# Reading the interface of a minibinder against a DUF1934 protein

The target, a DUF1934 domain-containing protein from an Oscillospiraceae bacterium: MKDNAIISLKTLQNIEGESEVNEIELKTKGTFAQKNGKFYIIYEESELTGFEDTTTTIKVTDDMVSMTRSGKFNSRMVFKCGQKRLCSYETPYGVIPVAVNPTRLESKLSEDGGQVNIEYTLDIDNSEYLRNRLNLTVEKTVG

The starting binder, a helical miniprotein of 84 residues: SERERIAYMFAKYEVMKPGGGEISRALTSVADELMRPRPNAARMLRALDAMERRYGSEMDRHAREIYDALRSYAERAAVERLAN

Co-folded model of the target and the binder:
């Protein structure tokens, strides 16, 4: 059983020191599963996100979210409040070290879906610093 | 090298603005020519001219930096090709 949910991601981001806010939005079909009190969200990336031929797996626990890309582009980003972590981020043009610092993480998922909200900052190879607000929504499709 | 520097700029841009829209795709198309074994500088310059006309007022600071780097490379490559 592959697709059982509609997955919506909306990210509002701004570069520190600039007033422009960028909005990135993805709505796609995917898989939502619960196992041992943990939630899994799986979907295929596309050219719109710049990561064609790539599968994203989001794992959600009580205090942690991880986003893993696998396939043509590989990366793993871990969000746990109070922990700044380094991610080796693959792009079509090379691998960039990115430091991720979550400042807020709220999960309201149940067996029927729900929402996850993450606020975090990114330091891109000590050269760009930006703030992201990610809203993830999972809506199970019922037979 | 200059190719490596441009690739680095694109990698940062992709992290910062994933899927970056039509301006990002246009810049990527020019960069693809740069990555060929023998880039066609005239083709790069024509594409960059078209981008300036269409997007010149819409390119943000980061897109403009990539554009300028690509143009500088293409202009240098055109001069070097004439010297050969």
């Amino acid at each position: 059983m592959k697709d059982n949910a509609i997955i919506s991601l909306k990210t509002l981001q701004n570069i520190e020191g600039e007033s422009e806010v960028n909005e990135i939005e993805l709505k796609t079909k995917g898989t939502f599963a619960q196992k041992n009190g943990k939630f899994y969200i799986i979907y295929e990336e596309s050219e719109l996100t710049g990561f064609e031929d790539t599968t994203t797996t989001i794992k959600v626990t009580d205090d942690m979210v991880s986003m893993t890309r696998s396939g043509k582009f590989n990366s793993r980003m871990v969000f746990k409040c109070g922990q700044k972590r380094l991610c080796s981020y693959e792009t079509p043009y090379g691998v960039i070290p990115v430091a991720v610092n979550p400042t807020r993480l709220e999960s309201k998922l149940s067996e029927d879906g729900g929402q996850v909200n993450i606020e975090y900052t990114l330091d891109i190879d000590n050269s760009e610093y930006l703030r992201n607000r990610l809203n993830l929504t999972v809506e199970k499709t019922v037979g | 090298s200059e190719r490596e520097r441009i690739a680095y700029m694109f990698a940062k841009y992709e992290v910062m603005k994933p899927g970056g829209g039509e301006i990002s795709r246009a810049l990527t198309s020019v960069a693809d020519e740069l990555m060929r074994p023998r880039p066609n500088a005239a083709r790069m310059l024509r594409a960059l001219d078209a981008m300036e006309r269409r997007y010149g007022s819409e390119m943000d600071r980061h897109a403009r930096e990539i554009y300028d780097a690509l143009r500088s490379y293409a202009e240098r490559a055109a001069v070097e090709r004439l010297a050969n």

The binder's first helix lies across target strands bearing Tyr89, Thr91, Ile96, Val98 and Ile124. At one edge of this largely hydrophobic patch, the target's Tyr93 projects from a loop and meets binder helices 1 and 2. The target's acidic Glu18, Asp125 and Glu128 also border the site, as does a loop running from Glu47 to Phe51.

All structures and binding outcomes here come from computation, and none from measurement. Each design is made from and compared with the parent, the best design up to that point.

## 1. Binder positions 7 and 10

With p.Ala7Lys/p.Phe10Leu, predicted affinity is higher. In helix 1, Ala7 only grazes the target's Tyr93, whereas Lys7 packs against it, and Leu10 keeps the contact that Phe10 made. Lysine's long hydrocarbon stem suits an aromatic ring and may explain the gain, though either mutation could contribute. This design becomes the parent.

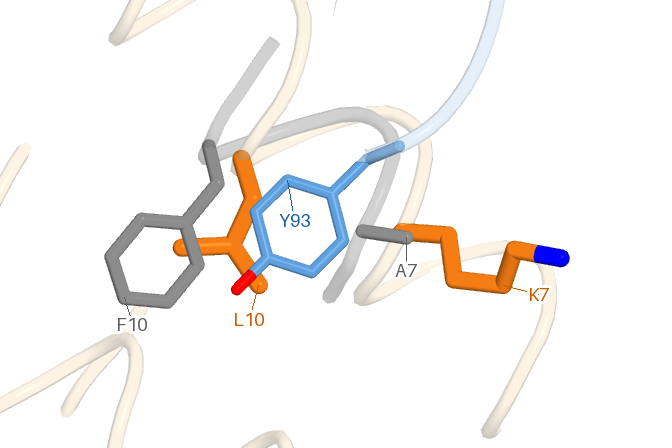
The mutations p.Ala7Lys/p.Phe10Leu beside target Tyr93, with old side chains gray, new ones orange and target residues blue. Throughout, dashed lines are the polar contacts of just the one model drawn; only those that persist from model to model count as bonds in the text.

## 2. Binder positions 16 and 62

The design p.Met16Ser/p.His62Asn ranks lower. Met16, at the end of helix 1, packs against target Ile124, Glu128 and Leu130, and its backbone hydrogen-bonds to target Gln13. The short serine retains only Leu130. In helix 4, Asn62 preserves histidine's hydrogen bond to target Glu128 but loses its packing there and on Ile15. Reduced burial at either position could be responsible.

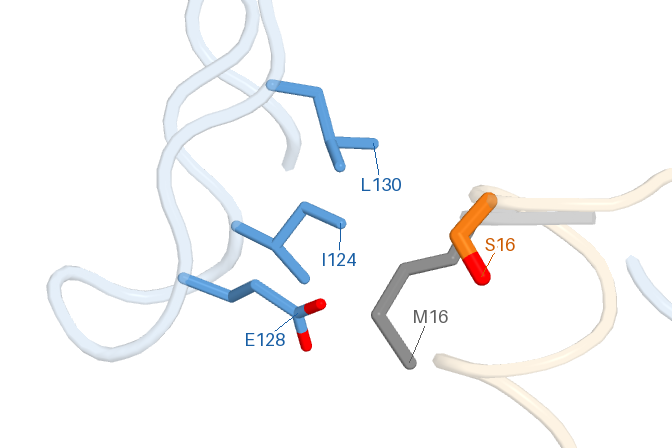
The mutation p.Met16Ser near target Ile124, Glu128 and Leu130.

## 3. Binder positions 16 and 28

Predicted affinity is lower for p.Met16Lys/p.Thr28Leu. Lys16 keeps methionine's contacts and adds a salt bridge to target Glu128, but the binder's Arg61 loses its own bridge to that residue. In helix 2, Leu28 still packs on target Tyr93 and hydrogen-bonds to it through the backbone. The new bridge may merely replace an old one while putting a charge among hydrophobic neighbors.

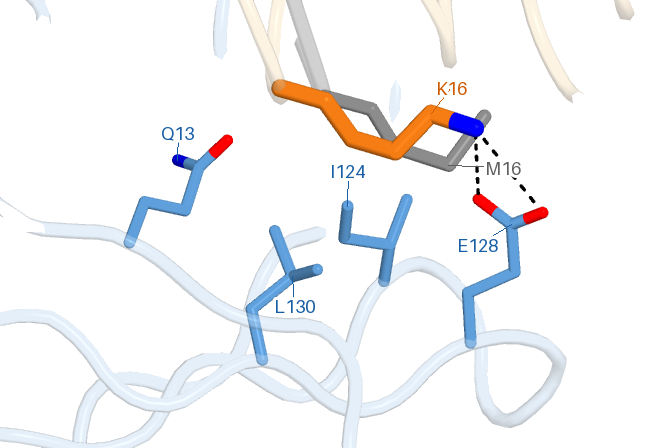
The mutation p.Met16Lys with target Gln13, Ile124, Glu128 and Leu130.

## 4. Binder positions 15 and 17

The pair p.Val15Ala/p.Lys17Glu ranks below the parent. Val15 sits among target Tyr89, Ile96, Val98 and Ile124; alanine no longer reaches Ile96 or Val98. Glu17 packs on target Ile24, where Lys17 only brushed Asn22. An underfilled hydrophobic patch plausibly outweighs this gain at the margin.

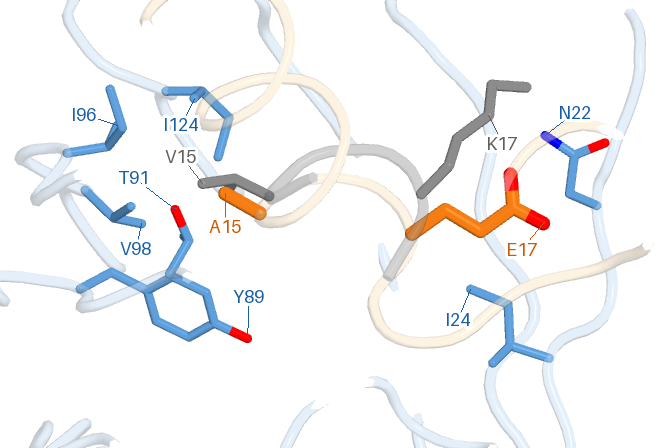
The mutations p.Val15Ala/p.Lys17Glu among target Asn22, Ile24, Tyr89, Ile96, Val98 and Ile124.

## 5. Binder positions 12 and 61

Introducing p.Lys12Ile/p.Arg61Gln gives lower predicted affinity. Ile12 packs on target Ile96 and Ile124 but cannot make lysine's hydrogen bond to target Ser127. In helix 4, Gln61 gives up arginine's salt bridges to target Glu18 and Glu128. Both mutations remove positive charge beside an acidic surface, a likely cost.

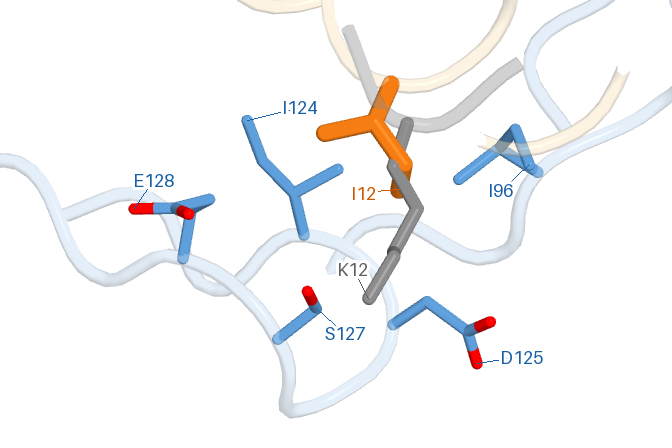
The mutation p.Lys12Ile near target Ile96, Ile124, Asp125 and Ser127.

## 6. Binder positions 7, 8, 11 and 15

The design p.Lys7Tyr/p.Tyr8Leu/p.Ala11Lys/p.Val15Arg ranks far lower, and its placement on the target is unreliable. In the parent, Ala11 nestles against target Thr91, Tyr93 and Ile96, and Val15 fills the adjacent hydrophobic patch. Long, charged replacements would probably crowd both sites. Leu8 also lacks the hydroxyl that lets tyrosine bond to target Asp125.

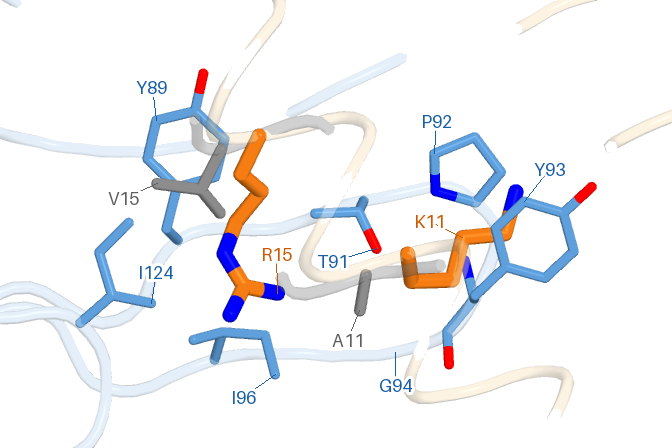
The mutations p.Ala11Lys/p.Val15Arg, laid onto the parent's pose near target Tyr89, Thr91, Tyr93, Ile96 and Ile124.

## 7. Binder positions 10, 15, 17 and 28

Predicted affinity is much lower with p.Leu10Asn/p.Val15Ile/p.Lys17Glu/p.Thr28Val. No dependable binding arrangement emerges, so only the parent's contacts can guide us. Leu10 and Thr28 both lie against target Tyr93; the mutations make the former polar and remove the latter's hydroxyl. Isoleucine may also overfill Val15's space, but these effects cannot be separated.

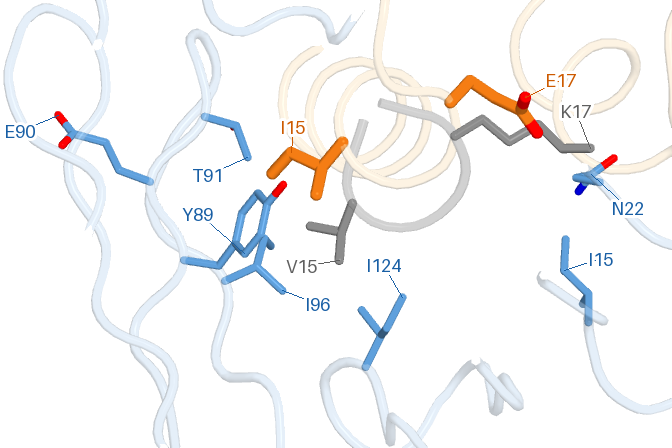
The mutations p.Val15Ile/p.Lys17Glu, laid onto the parent's pose near target Asn22, Tyr89, Ile96 and Ile124.

## 8. Binder positions 7 and 61

Combining p.Lys7Gln/p.Arg61Asp puts the design far lower in the ranking. Gln7 makes little of lysine's contact with target Tyr93. Asp61 finds no stable partner, whereas arginine paired with target Glu18 and Glu128. Reversing the charge near these carboxylates may turn attraction into repulsion.

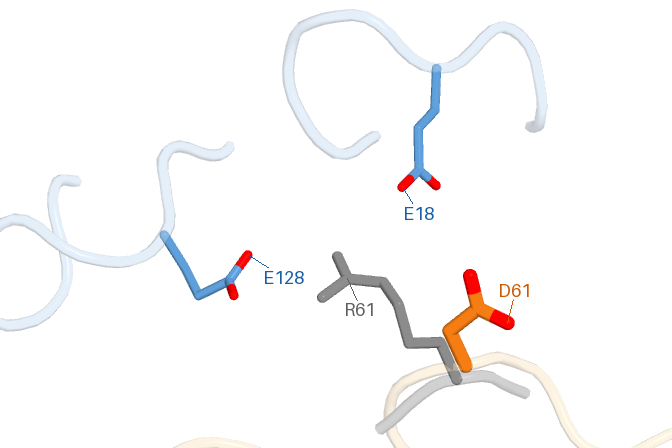
The mutation p.Arg61Asp with target Glu18 and Glu128.

## 9. Binder positions 11 and 19

For p.Ala11Leu/p.Gly19Ala, predicted affinity is far lower, and the complex cannot be modelled with confidence. Leucine is hydrophobic, but probably too large for Ala11's space between target Thr91, Tyr93 and Ile96. Gly19 only skims target Leu48 to Gly50, although replacing it could restrict the binder's loop.

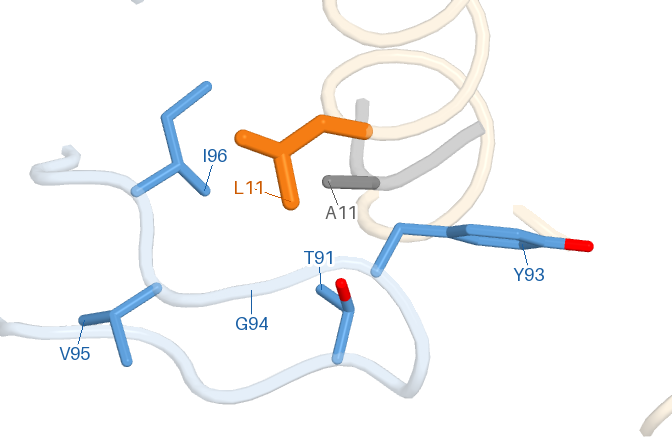
The mutation p.Ala11Leu beside target Thr91, Tyr93 and Ile96.

## 10. Binder positions 14 and 28

The design p.Glu14Ile/p.Thr28Gly ranks higher. Glu14 packed only on target Thr91, while Ile14 also reaches Phe51 and Tyr93, aromatic neighbors better suited to a nonpolar side chain. Gly28 gives up threonine's packing but hydrogen-bonds to target Tyr93 through its backbone, and binder Asp32 now bonds to that tyrosine too. Removing a side chain may let the ring settle against helix 2. Although binder Arg61 loses its bridge to target Glu128, this design is the new parent.

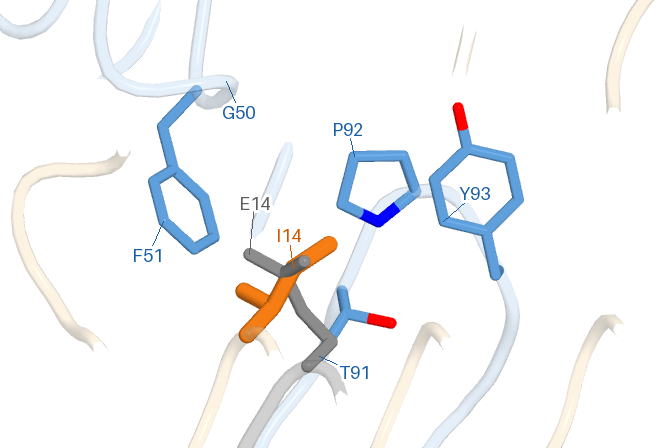
The mutation p.Glu14Ile near target Phe51, Thr91 and Tyr93.

## 11. Binder positions 8, 12, 18 and 31

Predicted affinity is higher with p.Tyr8Arg/p.Lys12Arg/p.Pro18Gly/p.Ala31Leu. Arg8 and Arg12 both form salt bridges to target Asp125 while keeping their predecessors' packing on Ile96, and Arg12 preserves the hydrogen bond to target Ser127. Arginine suits this boundary because its stem covers nonpolar surface while its tip meets the acid.

Replacing the loosely contacting Pro18 may free the binder's loop: Gly18 hydrogen-bonds through its backbone to target Arg69, and binder Gly20 pairs with the backbone of target Thr49. Leu31 packs on target Tyr93, which alanine did not steadily reach, though binder Ile14 loses target Phe51. The mutations share the credit and all pass into the next parent.

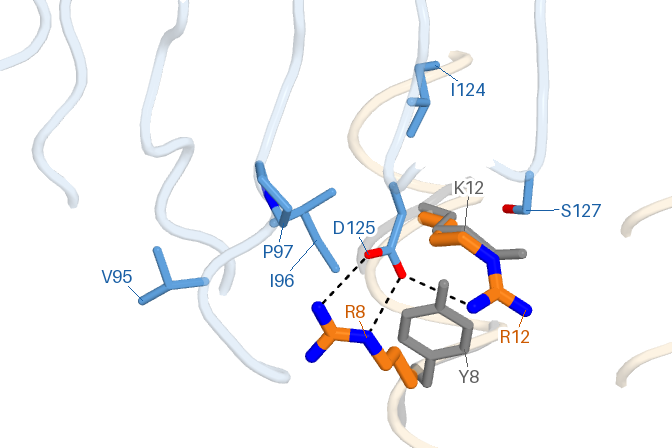
The mutations p.Tyr8Arg/p.Lys12Arg with target Ile96, Ile124, Asp125 and Ser127.

## 12. Binder positions 21 and 61

With p.Gly21Tyr/p.Arg61Met, the ranking is essentially unchanged, and the parent stays. Gly21 lightly touched target Leu48, and tyrosine finds no lasting contact. Arg61 by now only grazes target Glu18, as does methionine. Its salt bridges are already gone in this parent, which may be why losing the charge costs so little.

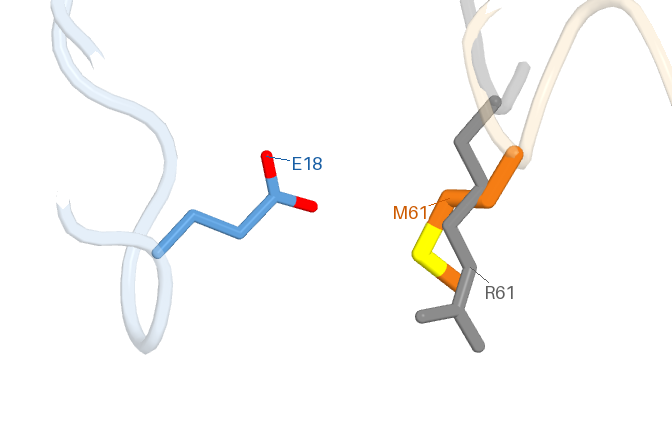
The mutation p.Arg61Met near target Glu18.

## 13. Binder positions 7, 8, 17 and 25

The set p.Lys7Ala/p.Arg8His/p.Lys17Ser/p.Arg25Asn ranks lower. Ala7 largely withdraws from target Tyr93. His8 offers target Asp125 a hydrogen bond in place of a salt bridge and stops packing on Ile96. Ser17 remains peripheral, and Asn25 keeps arginine's bond to the backbone of target Glu47. The losses in helix 1 seem the likelier cause.

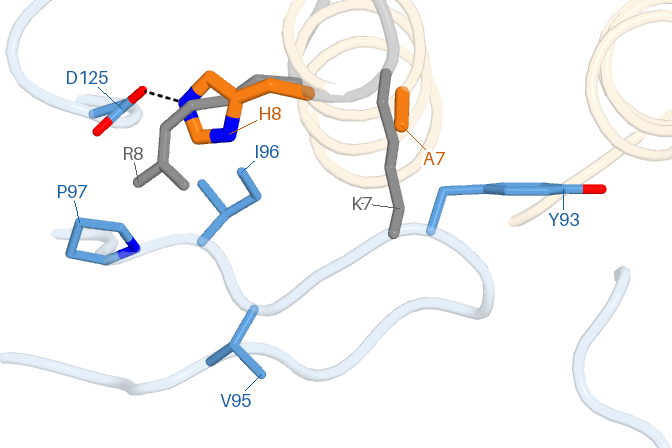
The mutations p.Lys7Ala/p.Arg8His near target Tyr93, Ile96 and Asp125.

## 14. Binder positions 12 and 32

Lower predicted affinity follows p.Arg12Leu/p.Asp32Ile. Leu12 keeps target Ile96 but loses arginine's contacts with Ile124, Asp125 and Ser127. Ile32 cannot supply aspartate's hydrogen bond to target Tyr93, and binder Gly28 loses its bond there too. As in design 5, a hydrocarbon at position 12 appears to leave polar partners unserved.

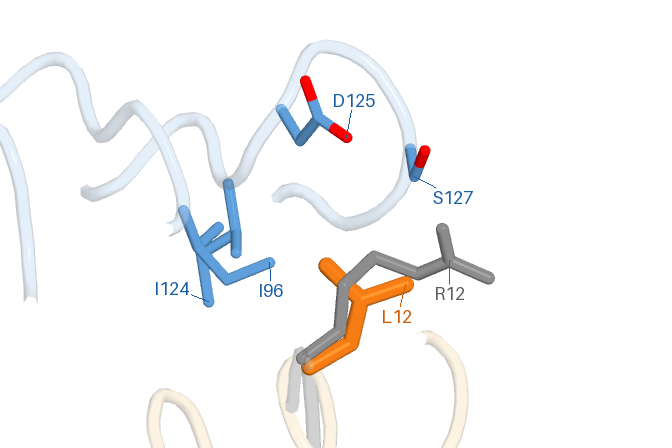
The mutation p.Arg12Leu with target Ile96, Ile124, Asp125 and Ser127.

## 15. Binder positions 15 and 28

The design p.Val15Leu/p.Gly28Leu ranks far below the parent, with no trustworthy docked structure. Both mutations add bulk at close contacts: Val15 against target Tyr89, Ile96 and Ile124, and Gly28 against target Tyr93. Leu28 still allowed docking in design 3, so crowding at position 15, or the altered surroundings of position 28, may be responsible.

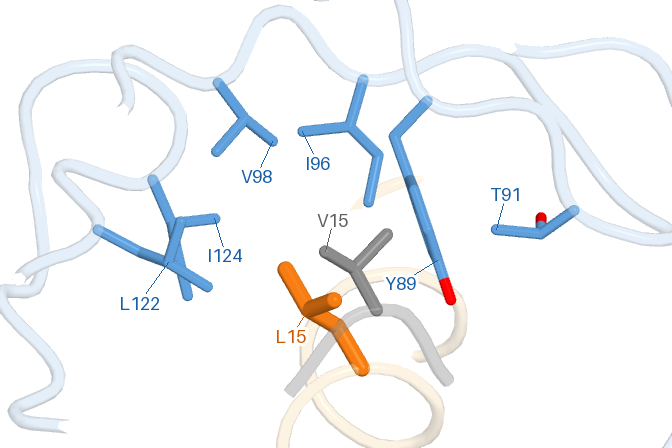
The mutation p.Val15Leu among target Tyr89, Ile96, Val98 and Ile124.

## 16. Binder positions 19, 25, 31 and 61

Predicted affinity is lower for p.Gly19Gln/p.Arg25Gln/p.Leu31Met/p.Arg61Phe. Unlike glycine, Gln19 packs along target Thr49 to Phe51 and Pro92, and bonds to the Gly50 backbone. Gln25 loses arginine's bond to the backbone of target Glu47, Met31 stays on target Tyr93, and Phe61 has no stable partner. With gains as well as losses, the contacts do not clearly explain the result.

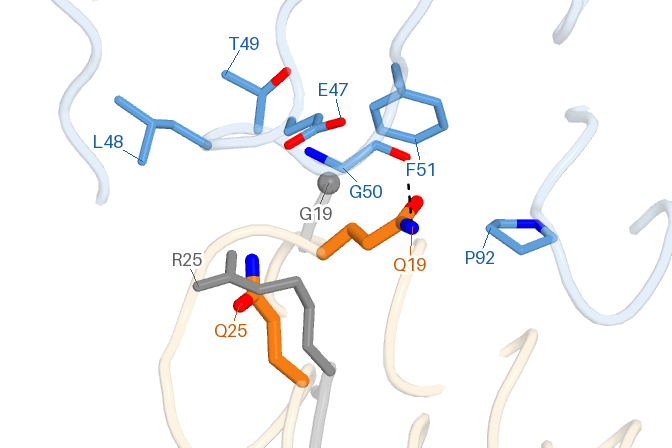
The mutations p.Gly19Gln/p.Arg25Gln beside target Glu47 to Phe51 and Pro92.

## 17. Binder positions 11 and 28

With p.Ala11Arg/p.Gly28Met, the design ranks much lower. The binder shifts on the target: Arg11 leaves Tyr93 and bridges to Asp125, binder Arg8 loses that bridge, and binder Arg12 gains one with target Glu128. Met28 packs on target Tyr93 without glycine's backbone bond. The new salt bridges probably reflect a helix displaced by excess bulk.

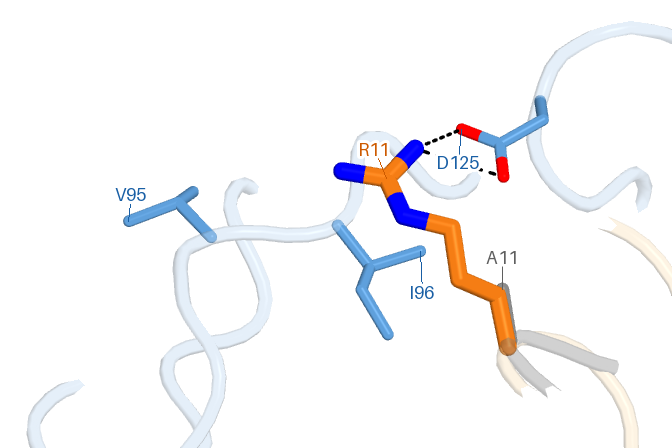
The mutation p.Ala11Arg near target Val95, Ile96 and Asp125, with the parent laid onto the new pose.

## 18. Binder positions 8 and 11

The pair p.Arg8Gln/p.Ala11Gly has lower predicted affinity. Gln8 loses the salt bridge to target Asp125 and scarcely reaches Ile96. Without alanine's methyl group, Gly11 only brushes target Tyr93 and Ile96, and glycine may also weaken the helix. Position 11 may therefore be too small here, although the lost charge could also explain the result.

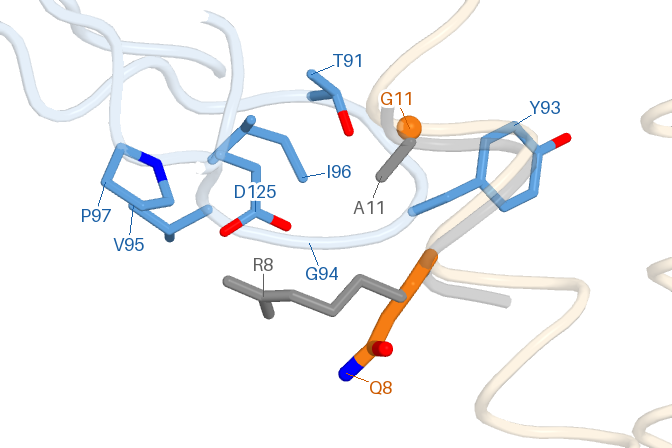
The mutations p.Arg8Gln/p.Ala11Gly near target Thr91, Tyr93, Ile96 and Asp125.

## What this target wants from a binder

The best overall is design 11, which also carries the mutations of designs 1 and 10. It ranks far higher than the start, and its interface is modelled with confidence.

Its sequence: SERERIKRMLARYIVMKGGGGEISRALGSVLDELMRPRPNAARMLRALDAMERRYGSEMDRHAREIYDALRSYAERAAVERLAN

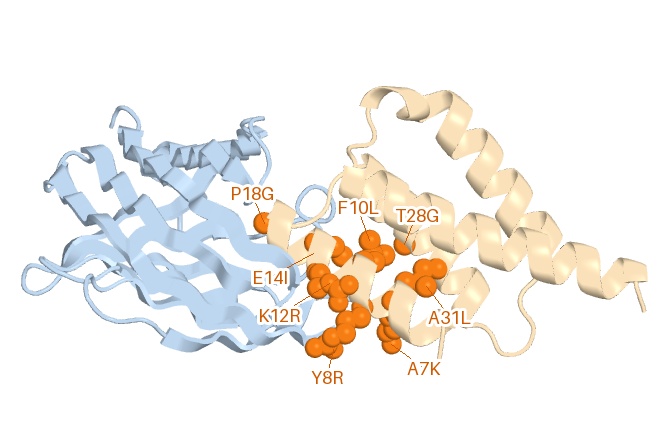
The final complex, with the target pale blue, the binder pale orange and side chains that differ from the start shown as orange spheres.

Every design changes several residues, so preferences at single positions are inferences. The predictions favor a closely fitted center on binder helix 1: Ala11 against target Tyr93 and Ile96, Val15 against Tyr89, Ile96 and Ile124, and Met16 reaching Ile124 and Leu130. Every design that replaces one of these ranks lower, and far lower whenever position 11 or 15 grows.

Around target Tyr93, the predictions favor packing from binder Lys7, Leu10, Ile14 and Leu31, room at Gly28, and a hydrogen bond from Asp32. Near target Asp125, they favor long, positive side chains at binder positions 8 and 12, with arginine at both. Glycines at binder positions 18 and 20 allow backbone bonds to target Arg69 and Thr49, while binder Arg25 and His62 bond to target Glu47 and Glu128.

The predictions argue against bulk at binder positions 11, 15 and 28, purely hydrophobic residues at 12, and negative charge at 61. An added contact seems to help only when it leaves the fit of helix 1 and the existing polar bonds largely intact.